Variants of a minibinder against an HTH marR-type domain-containing protein

The target is the HTH marR-type domain-containing protein from Erythrobacteraceae, and the binder is an 89-residue minibinder. Every structure and every binding effect described here is computed; none has been measured.

Target sequence: MKKILSQFAAAFGQAGIQVFTVEGRIIIHLISNGESRIKELLLASGSSYRGFYLALERLKAKGIVTSELDPHDRRARRIKLTQHDATRKLDELA
Starting binder, the first baseline: SEEEREEEIRELIRLFITMSRLAIKYFGFSKELVREWARRFKKQIKRLKSRKLKRLRRDFKSVFKMVANDESLSEEDREVGREAYRELQ

Predicted complex (target, then binder):
């Protein structure tokens, strides 16, 4: 399913249309690349810092992502999917 | 013709919504988020020139062929992919 989502997103880019919101681009990046740092997500989001921060806070408030301090760099935060990790869907049946 | 173009746009919008429902099911995107994506898609697809619209149709056809063949999806959802692929023929 990850490849399907990636190909779907690529179709819009090739057509020159911007469908996904800042929240959407953050989630898609996390699905594709896994746990990521704030700086990486900001770049992937294509948003201003304020727009990115608001979107990230909305995702945290909804329980979709979590923020953790990097154990090797206490100034850096890592963001990961919590409720909608596609890799966990098949394991829910256990 | 303009009528054929409008019909193709309506078809691609319906198929966008179909793929969005699968995205909600398998990745847990909220309906609020997907509704905004649909709004943006509807607005922008109306501005696409014929060449870009044909490319988008071709890319959607490829995507739904992948849905039809993805063993990680339920049989019901693979059938959704097959139906969409046939509509795009």
């Amino acid at each position: 399913m990850k490849k399907i989502l990636s190909q779907f997103a690529a179709a819009f880019g090739q057509a020159g249309i911007q469908v996904f919101t800042v929240e959407g681009r953050i989630i898609i990046h996390l699905i594709s690349n896994g746990e990521s740092r704030i700086k990486e997500l900001l770049l992937a989001s294509g948003s201003s810092y304020r727009g990115f921060y608001l979107a990230l806070e909305r995702l945290k408030a909804k329980g979709i992502v979590t923020s953790e301090l990097d154990p090797h760099d206490r100034r850096a935060r890592r963001i990961k999917l919590t409720q909608h990790d596609a890799t966990r869907k098949l394991d829910e049946l256990a | 013709s303009e009528e054929e173009r409008e019909e193709e746009i309506r078809e691609l919008i319906r198929l966008f919504i179909t793929m969005s429902r699968l995205a909600i099911k398998y990745f847990g995107f909220s309906k609020e988020l997907v509704r905004e994506w649909a709004r943006r898609f509807k607005k922008q697809i109306k501005r696409l020139k014929s060449r870009k619209l044909k490319r988008l149709r071709r890319d959607f056809k490829s995507v739904f062929k992948m849905v039809a063949n993805d063993e990680s999806l339920s049989e019901e959802d693979r059938e959704v992919g097959r139906e969409a692929y046939r509509e795009l023929q």

1. What does Glu8Ile/Phe27Val/Trp37Pro do to the baseline? The variant ranks lower in the prediction, so the baseline stays. Residue 8, in helix 1, has no steady target contact before or after. Val27, also in helix 1, still packs against the target's Met1, Leu5 and Ile31, as Phe27 does. The clearest change is in helix 2: Trp37 packs on the target's Val19, Phe20, Thr21 and Gly24 and hydrogen-bonds to Thr21, whereas Pro37 keeps only Val19 and Phe20. Proline has no polar side-chain group, which probably explains the missing hydrogen bond.

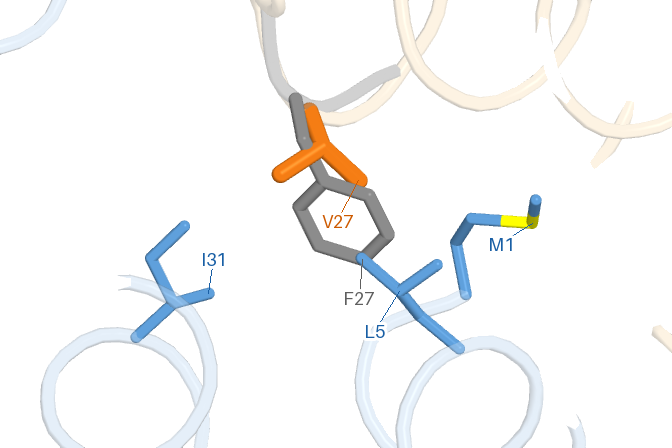
Close-up of Phe27Val with the target's Met1, Leu5 and Ile31; the old side chain is gray, the new one orange and the target's residues blue, with the old binder laid onto the new pose. Each close-up shows one of several predicted models, with close polar atoms joined by dashes; the text counts only contacts that most of the models share.

2. How does the baseline compare with Phe29Leu/Leu48Met/Leu56Met? The two come out level in the prediction, and the baseline is kept. In the loop between helices 1 and 2, Phe29 packs on the target's Leu5 and Ile27, while Leu29 only grazes Ile27. Met48, in the next loop, holds the target's Ile17 and adds Ala15. Met56, in helix 3, keeps the target's Phe12 but gives up Ala11. The binder's Lys52 also loses its contacts with the target's Gln14 and Ala15. Leucine and methionine are both nonpolar and similar in size, which may be why these swaps cost so little overall.

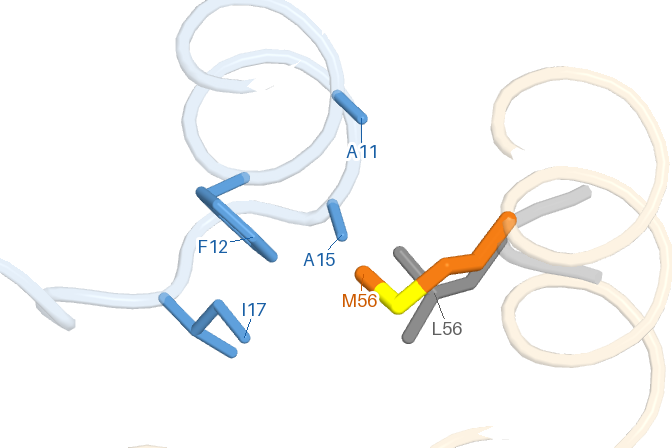
Close-up of Leu56Met with the target's Ala11, Phe12, Ala15 and Ile17.

3. Can other nonpolar side chains serve in Trp37Phe/Val63Phe/Val67Leu? This variant is computed to be unfavorable, and the baseline remains. Phe37 packs on the target's Val19 and Phe20 but loses Trp37's contacts with Thr21 and Gly24, including the hydrogen bond to Thr21. In helix 3, Phe63 exchanges the target's Gln7 for Ile4 while keeping Phe8, and Leu67 stays on Ile4 as Val67 does. Phenylalanine is smaller than tryptophan and lacks its polar N–H, a likely reason for the thinner contact at 37, though the three edits cannot be separated.

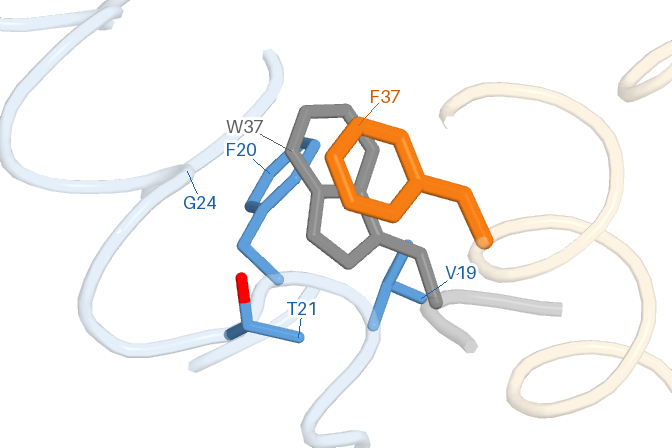
Close-up of Trp37Phe with the target's Val19, Phe20, Thr21 and Gly24.

4. What follows from Phe16Tyr/Leu48Gln/Phe60Ala? A large predicted loss, and the baseline is unchanged. In the baseline, Phe16 of helix 1 packs on the target's Phe8, Phe12 and Val19, and Phe60 of helix 3 also sits on Phe8 and Phe12. Leu48 rests on the target's Ile17. The model cannot place this variant reliably, so its new contacts cannot be read. Two of the edits add polarity and the third removes an aromatic ring, all at greasy contacts, which plausibly weakens them; which edit matters most is unknown.

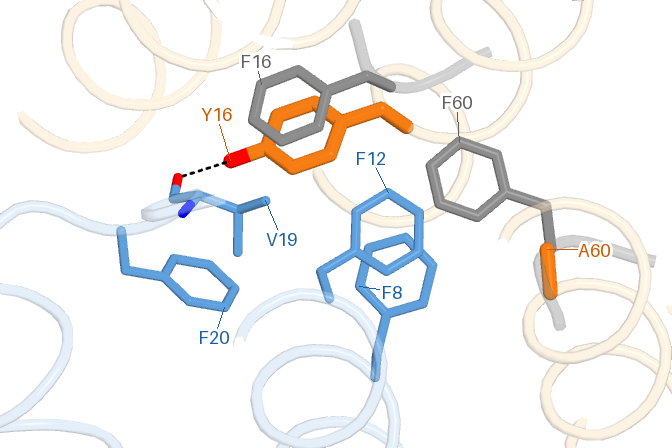
Close-up of Phe16Tyr and Phe60Ala with the target's Phe8, Phe12, Val19 and Phe20.

5. And what of Gln44Ser/Lys52Trp/Leu56Val? Computed binding goes down sharply, and the baseline holds. Gln44, in helix 2, packs on the target's Ile17 and Gln18, and its side chain hydrogen-bonds to the backbone of Gln18. Lys52, in helix 3, bonds to the backbone of the target's Gln14 and lies on Ala15; Leu56 covers Ala11 and Phe12. Again the predicted placement is too uncertain to show what replaces these contacts. Serine is shorter than glutamine and tryptophan lacks lysine's charge, so both polar links may be at risk, but the edits are not isolated.

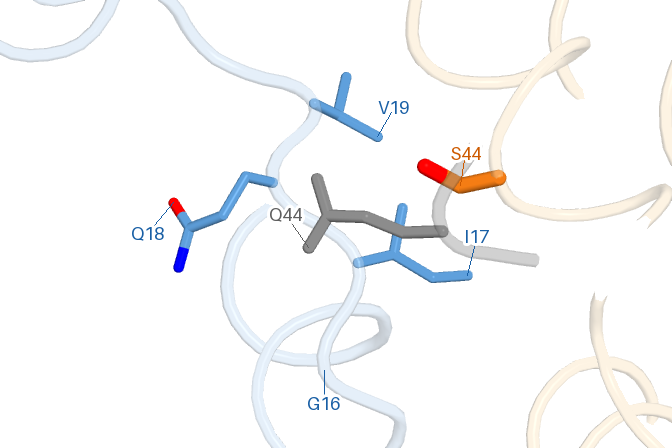
Close-up of Gln44Ser with the target's Gly16, Ile17, Gln18 and Val19.

6. How does Ile17Lys/Ala23Leu/Phe27Val, all in helix 1, fare? It comes out ahead in the prediction, and all three edits enter the new baseline. Residue 17 has no steady target contact in either form. Ala23 has none either, but Leu23 packs on the target's Leu5 and Phe8. Val27 now makes only light contact with Met1, Ile31, Ala86 and Leu90, less than Phe27 made. The new nonpolar contact at 23 is a reasonable inferred source of the gain. Phe27Val also appears in the first variant, which ranks lower, so it is no guaranteed benefit.

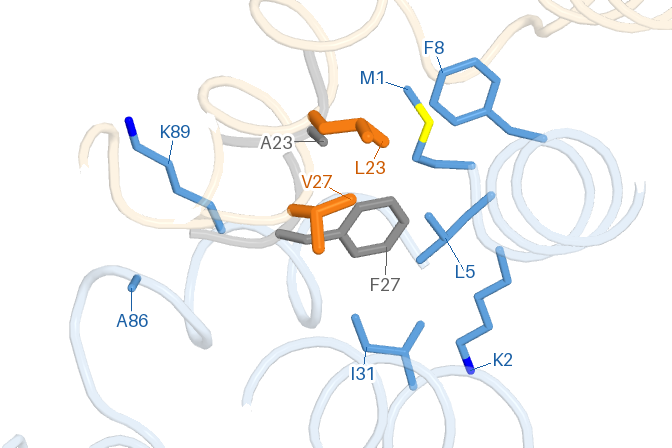
Close-up of Phe27Val and Ala23Leu with the target's Met1, Lys2, Leu5, Phe8, Ile31, Ala86 and Lys89.

7. What changes with Arg14Glu/Leu33Phe/Trp37Ala? There is a predicted gain, and this variant becomes the baseline. Residue 14 touches nothing steadily on the target. In helix 2, Leu33 only brushes the target, whereas Phe33 packs on its Phe20, Gly24, Thr87 and Leu90, and the backbone of Phe33 hydrogen-bonds to Asp91. Ala37 retains just Phe20 from the broad contact of Trp37, and Arg40 loses its bond to the backbone of the target's Phe20. Nearby, the backbone of the binder's Ser30 gains a hydrogen bond to Thr87. The larger nonpolar surface of Phe33 probably outweighs what is lost at 37 and 40.

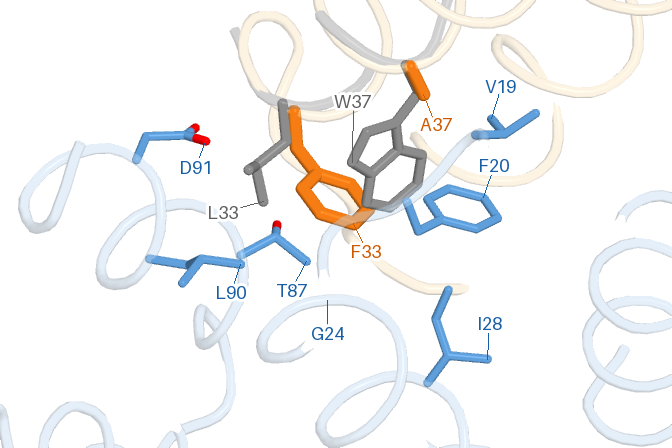
Close-up of Leu33Phe and Trp37Ala with the target's Val19, Phe20, Gly24, Ile28, Thr87, Leu90 and Asp91, the old binder laid onto the new pose.

8. Does the baseline tolerate Leu23Met/Arg55Tyr/Leu73Ala? The variant falls behind in the prediction and is not carried forward. Met23 packs on the target's Leu5 and Phe8 just as Leu23 does. Arg55, in helix 3, packs on the target's Gln14 and hydrogen-bonds to it; Tyr55 makes no steady contact. In the loop after helix 3, Leu73 packs on Met1, which Ala73 only skims. Alanine's smaller nonpolar surface likely contributes there, but the loss at 55 arrives at the same time.

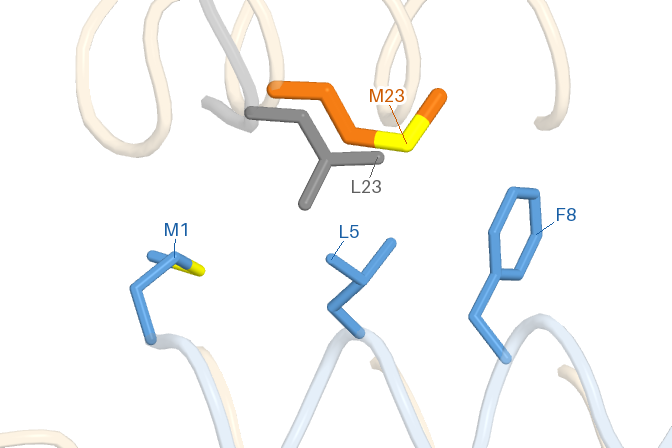
Close-up of Leu23Met with the target's Met1, Leu5 and Phe8.

9. Is an aromatic ring useful at 23, in Leu23Phe/Leu48Ile/Ser72Asp? The combination ranks lower in the prediction, leaving the baseline in place. Phe23 keeps the target's Leu5 and Phe8 and adds Met1 and Ile4. Ile48 still packs on Ile17, though the binder's Phe41 no longer does. Ser72, in the loop after helix 3, has only a faint contact with Met1, and Asp72 has no steady one. The contacts do not clearly explain the result: residue 23 touches more of the target, yet the whole is computed to be worse.

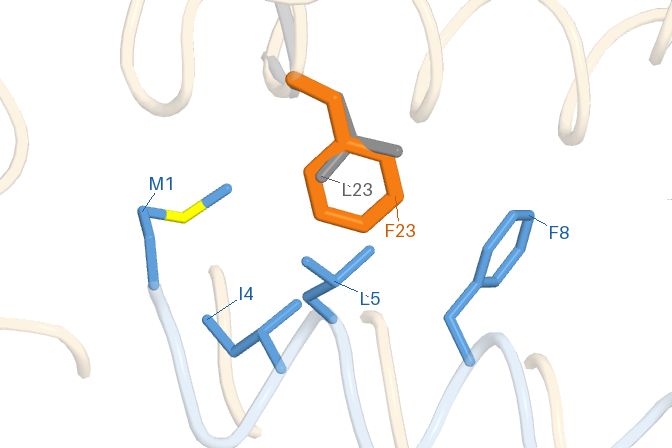
Close-up of Leu23Phe with the target's Met1, Ile4, Leu5 and Phe8.

10. What is the effect of Gly28Leu/Glu36Gly/Asp59Glu? The variant is computed to be favorable and becomes the baseline. Leu28, in the first loop, touches the target's His84 and Thr87 only lightly, little more than Gly28 does with Thr87. Residue 36 in helix 2 has no steady contact before or after. In helix 3, Asp59 packs on the target's Ala11; Glu59 keeps that and hydrogen-bonds to Gln7. Arg40 also gains a bond to the backbone of the target's Val19. Glutamate's longer side chain may help it reach Gln7, but the gain belongs to the set.

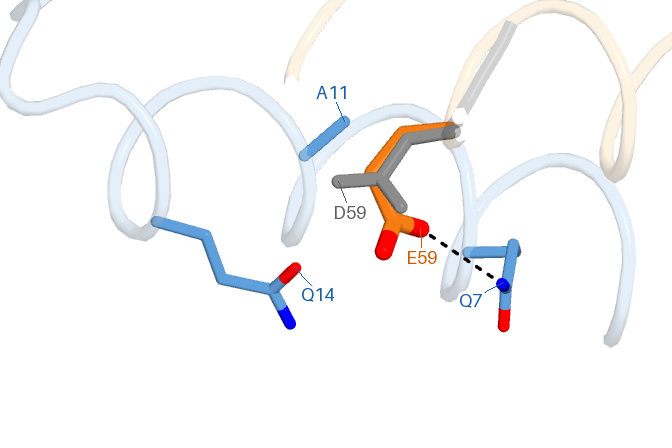
Close-up of Asp59Glu with the target's Gln7, Ala11 and Gln14.

11. What becomes of the baseline under Met19Phe/Leu28Gly/Phe33Asp? It stays, because computed binding goes down by a large margin. Phe19, in helix 1, packs on the target's Ile4 and Phe8 as Met19 does, and Gly28 loses a light contact. Phe33's contacts with the target's Phe20, Gly24, Thr87, Leu90 and Asp91 all vanish with Asp33. Leu23 also leaves the target's Leu5 and Phe8. A negative charge is a poor substitute for a ring among nonpolar residues and near the target's own Asp91, which probably accounts for much of the loss.

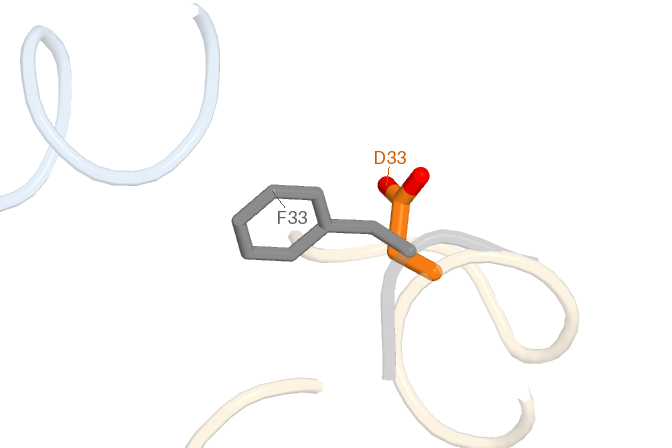
Close-up of Phe33Asp, the old binder laid onto the new pose, with no target residue close enough to be drawn.

12. How does Leu22Phe/Glu32Arg/Phe33Leu perform? Far behind the baseline in the prediction, so nothing is carried forward. Residue 22, in helix 1, barely meets the target's Met1 in either form. Glu32, at the start of helix 2, packs on the target's Asp91 despite their like charges; Arg32 has no steady contact, even though its charge is opposite to that of Asp91. Leu33 keeps only slight contact with Thr21 and Gly24. Leucine is smaller than phenylalanine and has no ring, so it probably fills this site less well.

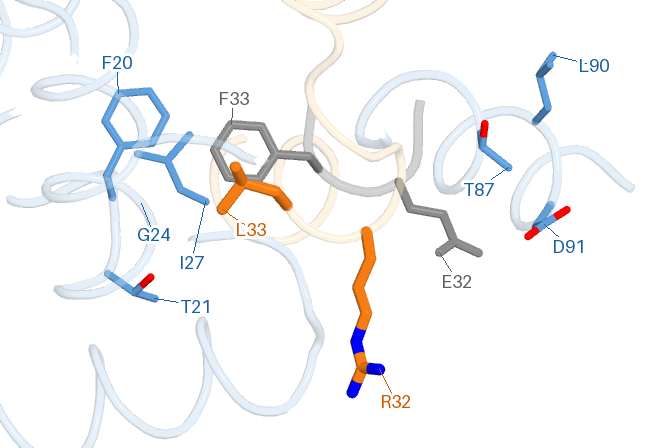
Close-up of Phe33Leu and Glu32Arg with the target's Phe20, Thr21, Gly24, Ile27, Thr87, Leu90 and Asp91.

13. Where does Leu28Trp/Phe33Val/Gln44Ile rank? Much lower than the baseline, by prediction, and the baseline stands. Trp28 gains real packing on the target's Thr87 and Arg88. Val33, however, holds only Phe20 and Gly24, without Thr87, Leu90 or the backbone bond to Asp91. Ile44 stays on the target's Ile17 but loses Gln18, including the bond to its backbone. Isoleucine's side chain cannot hydrogen-bond, which fits the loss at 44; how the damage divides between 33 and 44 is unresolved.

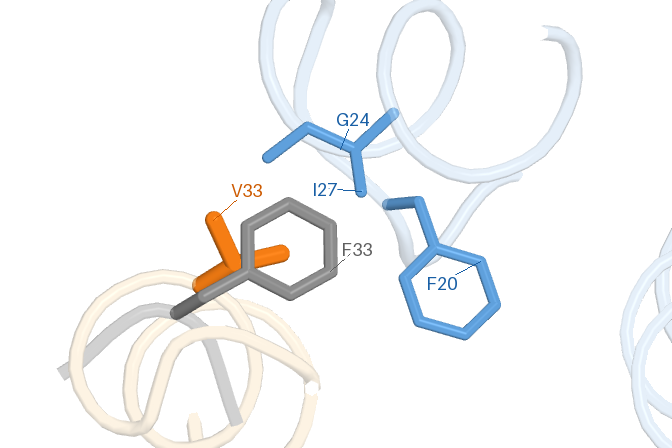
Close-up of Phe33Val with the target's Phe20, Gly24 and Ile27, the old binder laid onto the new pose.

14. What does the model make of Leu28Phe/Phe29Tyr/Phe33Met? It returns a large predicted loss, and the baseline is retained. Phe28 packs on the target's Thr87. Tyr29 keeps Ile28 but drops Leu5 and Thr87, which Phe29 also covers. Met33 packs on Gly24 and Ile27, losing Phe20, Thr87, Leu90 and the backbone bond to Asp91. Ser30 gives up its contacts with Thr87, Arg88 and Asp91. Methionine is nonpolar but not aromatic, so it may not replace the ring at 33; the edit at 29 could matter too.

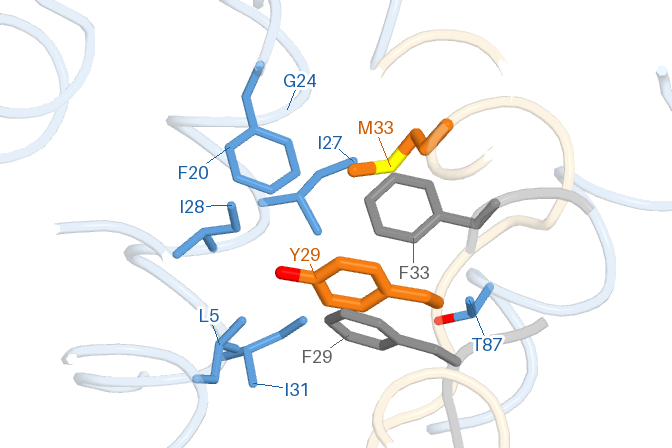
Close-up of Phe33Met and Phe29Tyr with the target's Leu5, Phe20, Gly24, Ile27, Ile28, Ile31 and Thr87.

15. Can the interface take larger side chains in Ser30Arg/Leu48Tyr/Val63Tyr? The variant is computed to be strongly unfavorable, and the baseline is kept. Ser30, in the first loop, hydrogen-bonds to the target's Thr87 through its backbone, bonds to Asp91 and packs on Arg88. Leu48 sits on Ala15 and Ile17, and Val63 on Gln7 and Phe8. No dependable arrangement emerges for the edited binder, so the fate of these contacts is unclear. All three new side chains are much bigger, and crowding is a plausible cause.

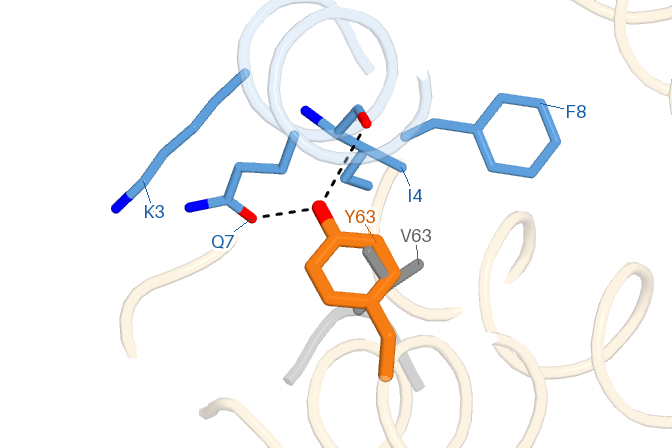
Close-up of Val63Tyr with the target's Lys3, Ile4, Gln7 and Phe8.

16. Would Leu23Tyr/Ala37Val/Asp70Glu improve matters? By computation it ranks far lower, and the baseline does not move. Tyr23 gains packing on the target's Met1 and Ile4 and hydrogen bonds to the backbone of Ile4 and Leu5. Val37 adds Val19 to Phe20. Glu70, in the loop after helix 3, still packs on Ile4 but loses Asp70's bond to the backbone of Met1. Phe16 leaves Val19, and Phe33 leaves Thr87. These losses may outweigh the additions, but the contacts alone do not explain so large a drop.

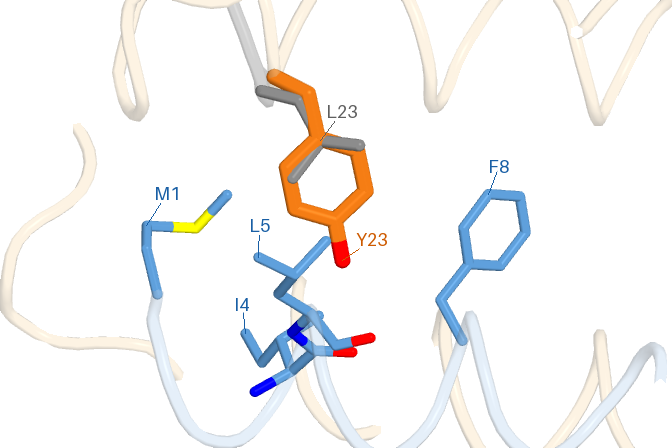
Close-up of Leu23Tyr with the target's Met1, Ile4, Leu5 and Phe8.

17. What is the result of Phe29Ile/Ala37Phe/Glu59Leu? The variant comes out far behind in the prediction, and the baseline remains. Ile29 packs on the target's Ile31 in place of Leu5, Ile28 and Thr87. Phe37 keeps Phe20 and adds Gly24. Leu59 holds Ala11 and adds Gln14 but loses the hydrogen bond to Gln7, as expected of a nonpolar side chain. Ser30 also loses its backbone bond to Thr87 and its packing on Arg88. No single edit can be blamed.

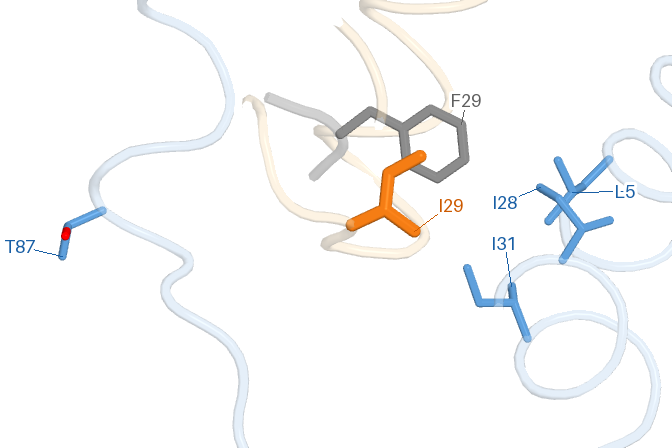
Close-up of Phe29Ile with the target's Leu5, Ile28, Ile31 and Thr87.

18. How does Phe16Met/Glu32Asp/Lys52Met compare? It shows a large predicted loss, so the baseline is unchanged. Met16 stays on the target's Phe8 and Phe12 but leaves Val19. Asp32 no longer reaches Asp91, while Met52 packs on Ala15 as Lys52 does. The binder also shifts on the target, and Met19, Leu23 and Val27 lose their contacts with Ile4, Leu5 and Ile31 respectively. Methionine lacks phenylalanine's ring, which may weaken the anchor at 16, though the shift blurs the cause.

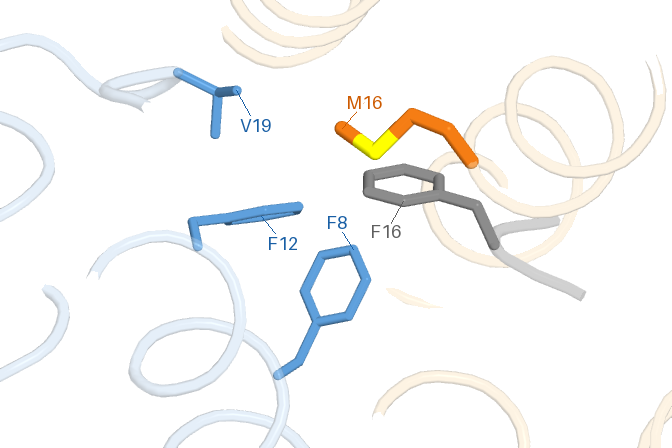
Close-up of Phe16Met with the target's Phe8, Phe12 and Val19.

The overall best is the variant from paragraph 10, which carries the edits of paragraphs 6, 7 and 10 and is predicted to bind far better than the starting binder.

Best design: SEEEREEEIRELIELFKTMSRLLIKYVLFSKEFVRGAARRFKKQIKRLKSRKLKRLRREFKSVFKMVANDESLSEEDREVGREAYRELQ

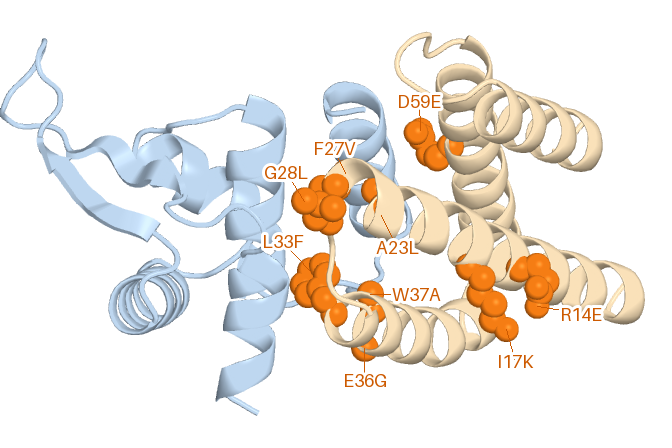
The whole final complex, with the target in pale blue, the binder in pale orange and the side chains that differ from the start as orange spheres.

What, then, does this target want from a binder? The predictions favor a nonpolar face across helices 1 and 3, with Phe16 and Phe60 on the target's Phe8 and Phe12, and Leu23 on its Leu5 and Phe8. At 23, methionine, phenylalanine and tyrosine all fall behind leucine, even where they gain contacts, though always alongside other edits. Position 33 gives the most consistent signal: phenylalanine arrives with a gain, and aspartate, leucine, valine and methionine each accompany a large loss. Alanine at 37 does well beside Phe33, while valine and phenylalanine there do not.

Around the edge, polar side chains appear to matter at a few points: Gln44 at the backbone of the target's Gln18, Glu59 at Gln7 and Asp70 at the backbone of Met1. At 48 and 56, leucine is the safer choice; methionine at both is about equal, while the other replacements occur only in variants that rank lower. The predictions advise against charge or lost bulk at 33, larger aromatics at 63, and trading the ring at 16 for tyrosine or methionine. Most of these edits are tested in company, so each is a lead to test singly, and a longer contact list is no promise of better predicted binding.